# Side-chain swaps in a nanobody against a DUF982 protein

The target is a DUF982 domain-containing protein from the Rhizobium/Agrobacterium group.

Target sequence: MQTPWTKPVVVAVGEPPVETTVATTQGASWALIEDWPIEEGPALLRALAMCTGVLERKNKPDEARSAFVEAAREAGVLVSA

Starting nanobody, numbered sequentially along the chain: DVQLVESGGGLVQPGGSLRLSCVASGFTIRGHVMGWVRQAPGKGLEWVSYIISSVFIRYADSVEGRFAISRDNAKNTLYLQMNRLKPEDTAVYYCAKEYSKNLGLTPENMEIAGQGTQVTVSS

In silico complex, binder last:
Amino acid sequence: MQTPWTKPVVVAVGEPPVETTVATTQGASWALIEDWPIEEGPALLRALAMCTGVLERKNKPDEARSAFVEAAREAGVLVSA
Amino acid sequence: DVQLVESGGGLVQPGGSLRLSCVASGFTIRGHVMGWVRQAPGKGLEWVSYIISSVFIRYADSVEGRFAISRDNAKNTLYLQMNRLKPEDTAVYYCAKEYSKNLGLTPENMEIAGQGTQVTVSS
């Protein structure tokens, strides 16, 4: 289900940007969809694939966390990881 | 008022192609998971495809390699290009949006809202 990541990630998303704490793979999935500032990029694609893989029990939650951090870096929204 | 209006269906011979369109109103498709489901005569709903952003796309095994989903956020429109159509593709095709953001990114989280468009593949 929604296993918390070992450490949350903070991103600044939305208009105006608001610091948002992301602590689960499902939360990360919807962050990448709703308020994500870019619509393409290799890190974005990998993050969606990894998050989907966790929901399908093919990937571990912290693997999705790592991909999400890289997607946040790519999009310029990473505050802390 | 979420509305999804499907079009582009019709009668086509096996091996033919059709391009379906779905115009959305009452919301912007950019911030949502969009997709296609279909219902063959006497059957339940079958997930066909979904698209997230412009880059993450998934297909049912039965259509992968033959169908191509795409979207145009500026026109708030979703597309399904269907090639090498087979009789088993005969169905009403519905455009779909995620049912709940409290659920995961899975085919089970897709819901329809329109009347669909009929695709009939027959000799």

All complexes here are computed models, so the binding outcomes are predictions rather than measurements.

## 1. Ser100 and Lys101

Swapping the binder's serine 100 to threonine and lysine 101 to leucine sharply decreases predicted affinity. Ser100 only grazes target Trp30, but Lys101 lies against that ring, hydrogen-bonds to it through its backbone, and forms a salt bridge with target Glu34. Leucine's missing charge may matter, though no reliable pose emerges to check.

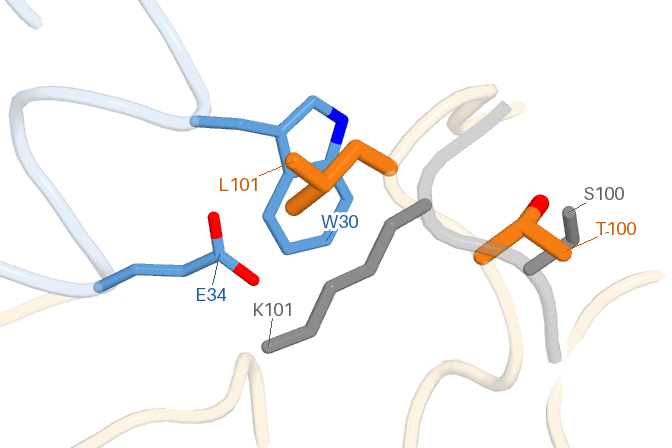
Leu101 and Thr100 overlaid on the earlier pose near target Trp30 and Glu34, with old side chains gray, new ones orange and target residues blue. Dashes in these pictures mark polar contacts in a single prediction; some don't hold up in repeat predictions, and the text doesn't count them.

## 2. Ile52 and Lys101

Isoleucine 52 to valine with lysine 101 to leucine scores far below the starting design. Ile52 normally touches target Ile33 and Leu48, and valine is one carbon smaller. The variant's placement is uncertain, but losing the lysine's charge is again a suspect.

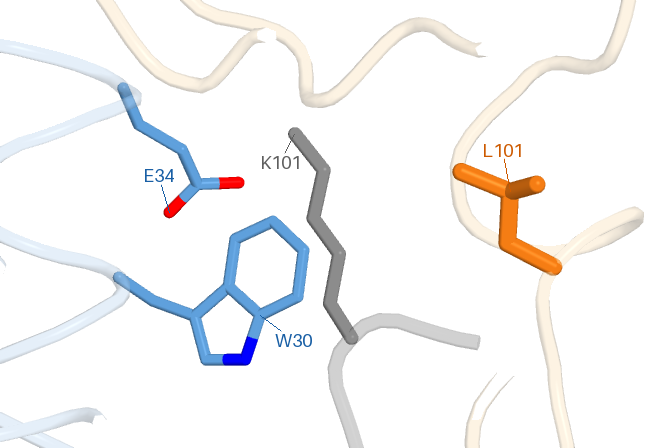
Leu101 overlaid on the earlier pose, beside target Trp30 and Glu34.

## 3. Arg30 and Gly104

Changing arginine 30 to lysine and glycine 104 to phenylalanine is expected to hurt. Arg30 pairs with target Glu39 and hydrogen-bonds to the backbone of target Trp36, a double job lysine may struggle with. Phenylalanine could also crowd target Gln26 and Leu55, which Gly104 skims. Without a dependable pose, both ideas are tentative.

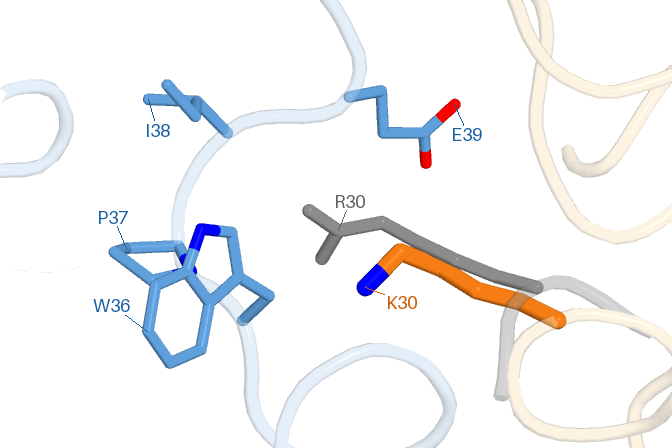
The swap to Lys30, with target Trp36 through Glu39.

## 4. Lys101 and Leu105

With lysine 101 to leucine and leucine 105 to arginine, predicted affinity decreases steeply. Leu105 originally rests against target Ser29, Trp30 and Ile33, a largely nonpolar patch that probably disfavors a charge. No convincing complex results. Every variant with Leu101 fares badly, although none tests it alone.

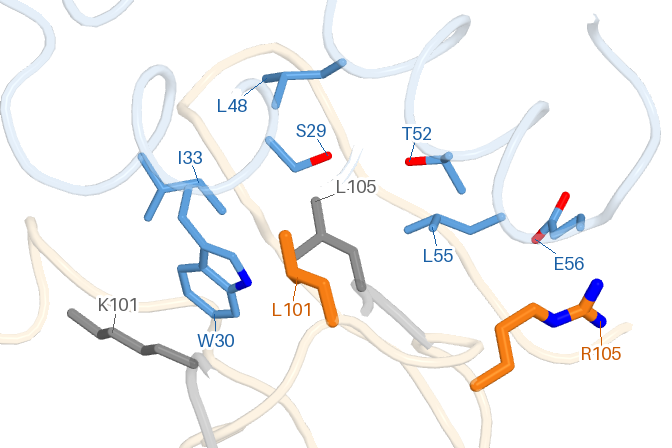
Leu101 and Arg105 overlaid on the earlier pose, with target residues including Ser29, Trp30 and Ile33.

## 5. Arg58 and Asn102

The variant carrying arginine 58 to glutamate and asparagine 102 to serine scores far below the start. Arg58 has no consistent partner at this stage, and Asn102 bonds to target Gln26 through its backbone, which serine could also do. These contacts don't explain the drop, and the new pose is unresolved.

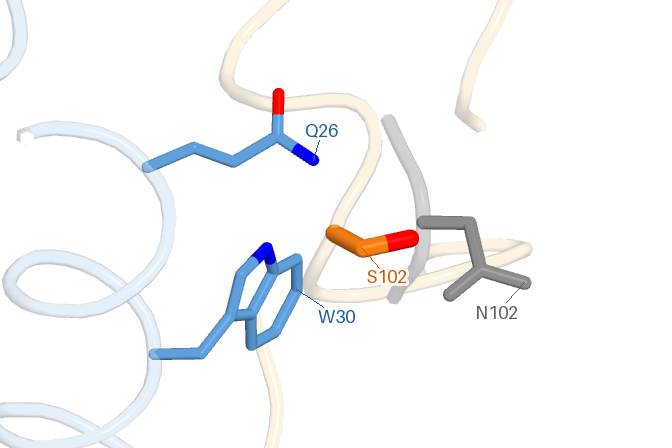
Ser102 overlaid on the earlier pose, near target Gln26 and Trp30.

## 6. Arg58 and Glu98

Arginine 58 to lysine plus glutamate 98 to isoleucine is expected to hurt badly. Glu98 sits against target Trp30, where branched isoleucine might fit poorly. The variant cannot be placed reliably, and the loss of Arg58 may contribute too.

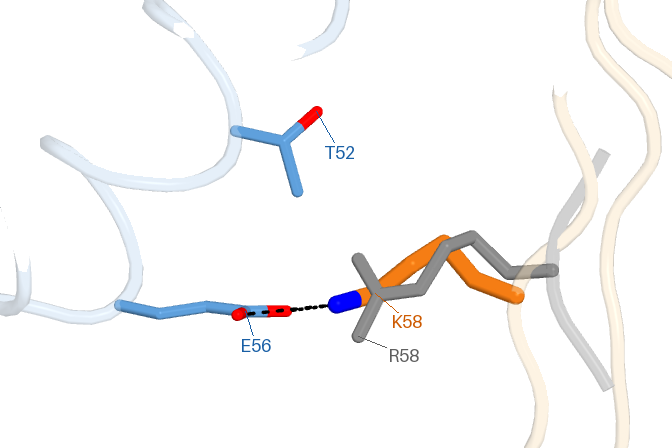
The swap to Lys58, with target Thr52 and Glu56.

## 7. Phe56 and Ser100

Swapping phenylalanine 56 to isoleucine and serine 100 to glutamate greatly decreases predicted affinity. Phe56 covers Leu45, Leu48, Ala49 and Thr52 on a target helix. Isoleucine probably covers less, while glutamate adds charge near target Trp30, but there is no trustworthy pose to confirm either effect.

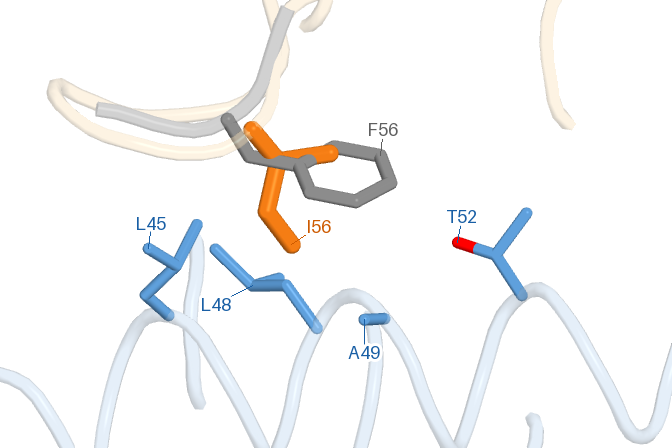
Ile56 overlaid on the earlier pose, facing target Leu45, Leu48, Ala49 and Thr52.

## 8. Tyr50 and Ser100

Tyrosine 50 to asparagine with serine 100 to valine scores below the start, which remains the best design so far. The original residues only brush target Thr52 and Trp30, respectively, and the new arrangement is uncertain, so the contacts offer little explanation.

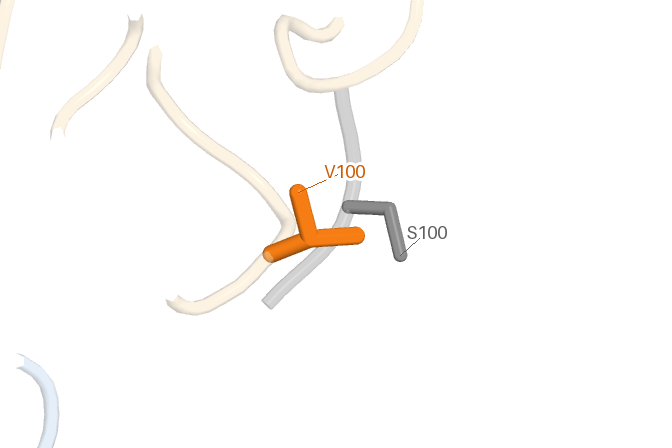
The swap to Val100, with no target residue close enough to draw.

## 9. Gly31 and Ser53

With glycine 31 to arginine and serine 53 to lysine, predicted affinity increases. Both old residues hardly reach the target. Arg31 now forms a salt bridge with target Asp35, leans on target Glu34 and hydrogen-bonds to its backbone. Lys53 pairs with target Glu39 and meets target Ile33 through packing and a hydrogen bond to its backbone.

Long, positive side chains appear to suit this acidic stretch, reaching both carboxylates and backbone carbonyls. Their separate contributions are unknown, and both swaps carry forward.

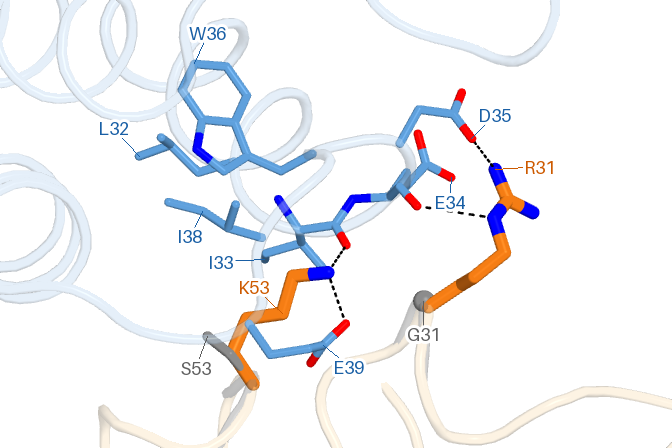
The swaps to Arg31 and Lys53, with target residues including Ile33, Glu34, Asp35 and Glu39.

## 10. Arg31 and Ser54

Arginine 31 to tyrosine together with serine 54 to histidine scores below the best design so far. Tyr31 still touches target Glu34 but loses the hydrogen bond and the salt bridge to target Asp35. His54 rests against target Glu39 without Ser54's backbone-to-backbone bond. Packing alone seems a poor substitute for those polar links.

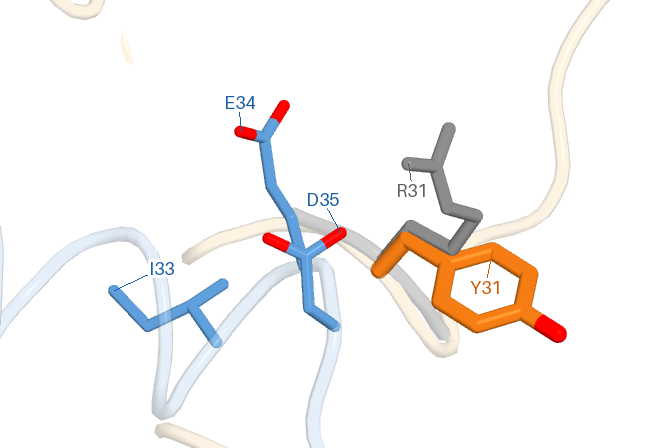
The swap to Tyr31, beside target Ile33, Glu34 and Asp35.

## 11. Ile52 and Ser54

Changing isoleucine 52 to valine and serine 54 to asparagine is expected to help, and both swaps are kept. Val52 retains target Leu48 but loses target Ile33 in this model. Asn54 preserves the backbone bond with target Glu39 and adds packing there, while binder Lys53 gains contact with target Leu44.

The loop may simply settle more snugly. Since valine is tolerated here, Leu101 looks the likelier culprit in variant 2.

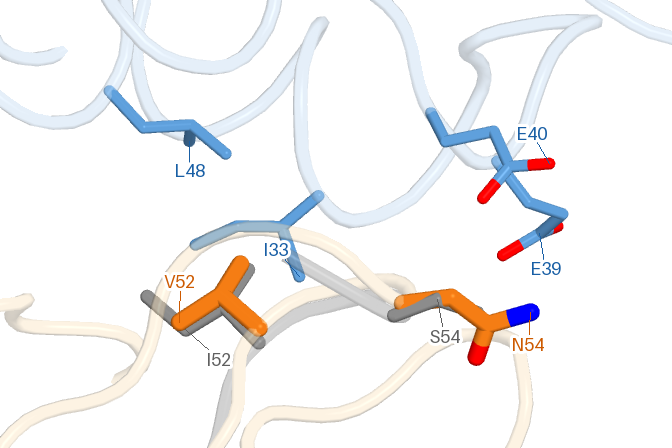
The swaps to Val52 and Asn54, with target Ile33, Glu39, Glu40 and Leu48.

## 12. Lys53 and Lys101

Lysine 53 to glycine and lysine 101 to asparagine together decrease predicted affinity sharply. The lysines supply salt bridges to target Glu39 and Glu34, plus packing against target Ile33, Leu44 and Trp30. Removing both charge and reach plausibly explains why no clear binding mode remains.

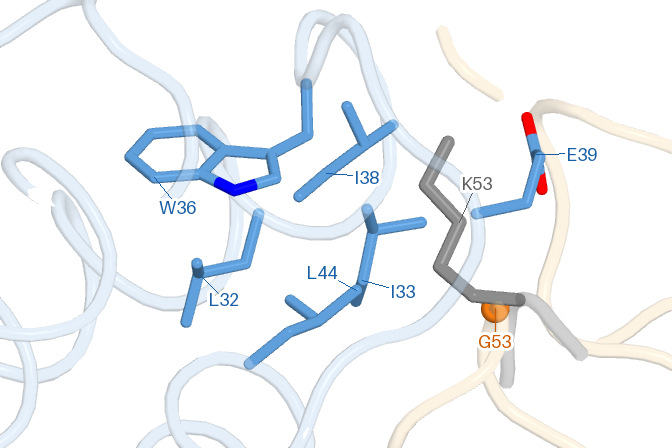
Gly53 overlaid on the earlier pose, with target residues including Ile33, Glu39 and Leu44.

## 13. Arg31 and Val55

The variant with arginine 31 to glutamate and valine 55 to tryptophan scores far below the best design so far. Glutamate likely repels Arg31's target partners, Glu34 and Asp35. Tryptophan may overfill valine's place against target Glu40, Leu44 and Leu45. The pose is too uncertain to distinguish these causes.

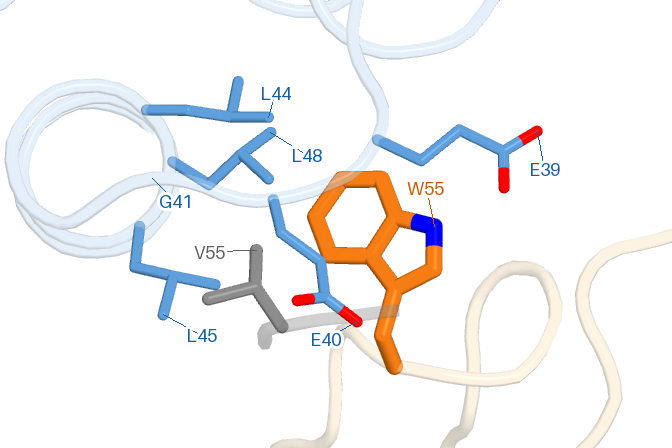
The swap to Trp55, with target residues including Glu40, Leu44 and Leu45.

## 14. Arg30 and Ser100

Swapping arginine 30 to glutamate and serine 100 to asparagine is expected to hurt. Glu30 gives up arginine's bonds to target Trp36 and Glu39 and merely grazes target Ile33. Asn100 loses only a faint contact with target Trp30, so the charge reversal is the more probable cause.

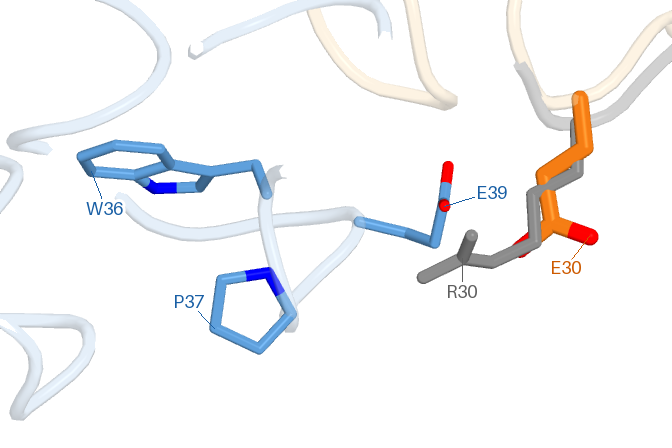
The swap to Glu30, with target Trp36, Pro37 and Glu39.

## 15. Thr28 and Phe56

Threonine 28 to serine plus phenylalanine 56 to tyrosine increases predicted affinity, and both carry forward. Tyr56 keeps the ring's contacts with target Leu45, Leu48, Ala49 and Thr52, and adds a hydrogen bond to Thr52. Position 28 has no lasting contact before or after. The new hydroxyl is a plausible explanation, though neither swap is tested alone.

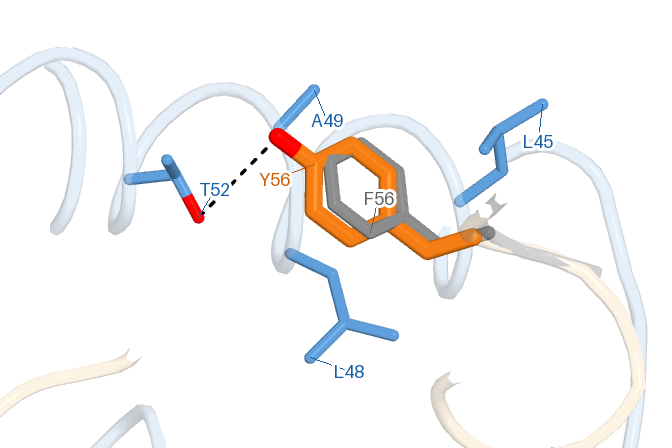
The swap to Tyr56, against target Leu45, Leu48, Ala49 and Thr52.

## 16. Tyr99 and Leu103

Tyrosine 99 to tryptophan with leucine 103 to proline scores below the best design so far. Neither residue at 99 steadily engages the target. Pro103 trades light contact with target Gln26 and Trp30 for packing against Ser29, and binder Leu105 gains target Leu55. However, binder Arg31 and Glu98 stop packing against target Glu34 and Trp30, respectively. Proline's rigidity may reshape the loop at their expense.

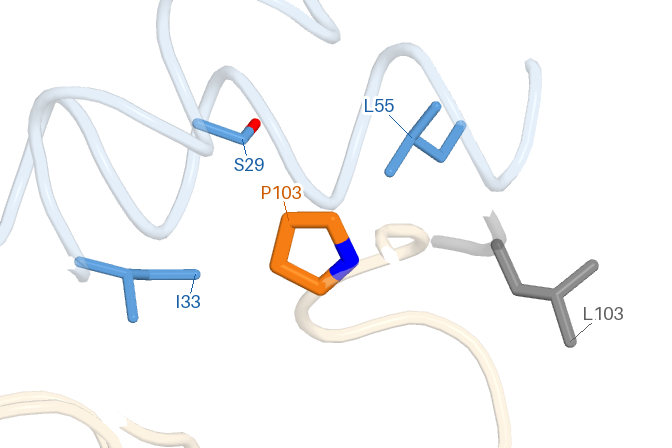
The swap to Pro103 near target Ser29, Ile33 and Leu55, with the old binder overlaid on the new pose.

## What this target wants

The overall best is variant 15, with predicted affinity far above the start. It combines Ser28, Arg31, Val52, Lys53, Asn54 and Tyr56.

Final sequence: DVQLVESGGGLVQPGGSLRLSCVASGFSIRRHVMGWVRQAPGKGLEWVSYIVKNVYIRYADSVEGRFAISRDNAKNTLYLQMNRLKPEDTAVYYCAKEYSKNLGLTPENMEIAGQGTQVTVSS

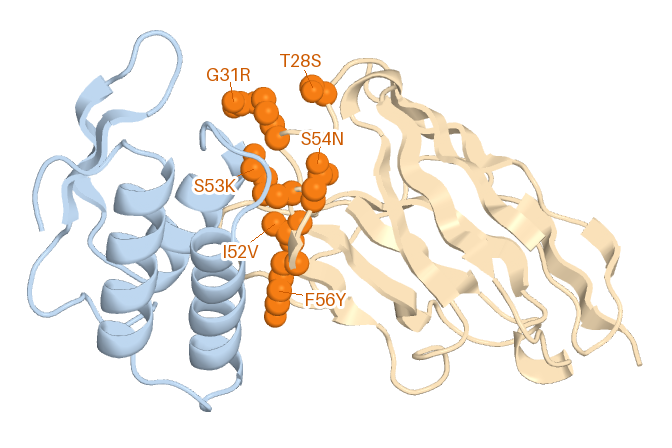
The whole final complex, with the target pale blue, the binder pale orange and side chains that differ from the start as orange spheres.

The predictions favor long, positive side chains facing the target's acids: binder Arg30 and Lys53 at Glu39, Arg31 at Asp35, and Lys101 at Glu34. In the final model, binder Arg58 also pairs with target Glu56.

Along the target helix from Leu44 to Thr52, they favor compact nonpolar residues at binder positions 52 and 55, and an aromatic ring at 56, where tyrosine can also hydrogen-bond. Binder Asn54 holds the backbone of target Glu39. Binder Val33, Glu98 and Lys101 surround target Trp30, while binder Leu105 and, in the final model, Val52 touch target Ile33.

Because the swaps come in pairs, individual causes remain inferences. Still, the predictions argue against removing or reversing those positive charges, and suggest caution with bulk at 55, proline at 103 or a charge at 105.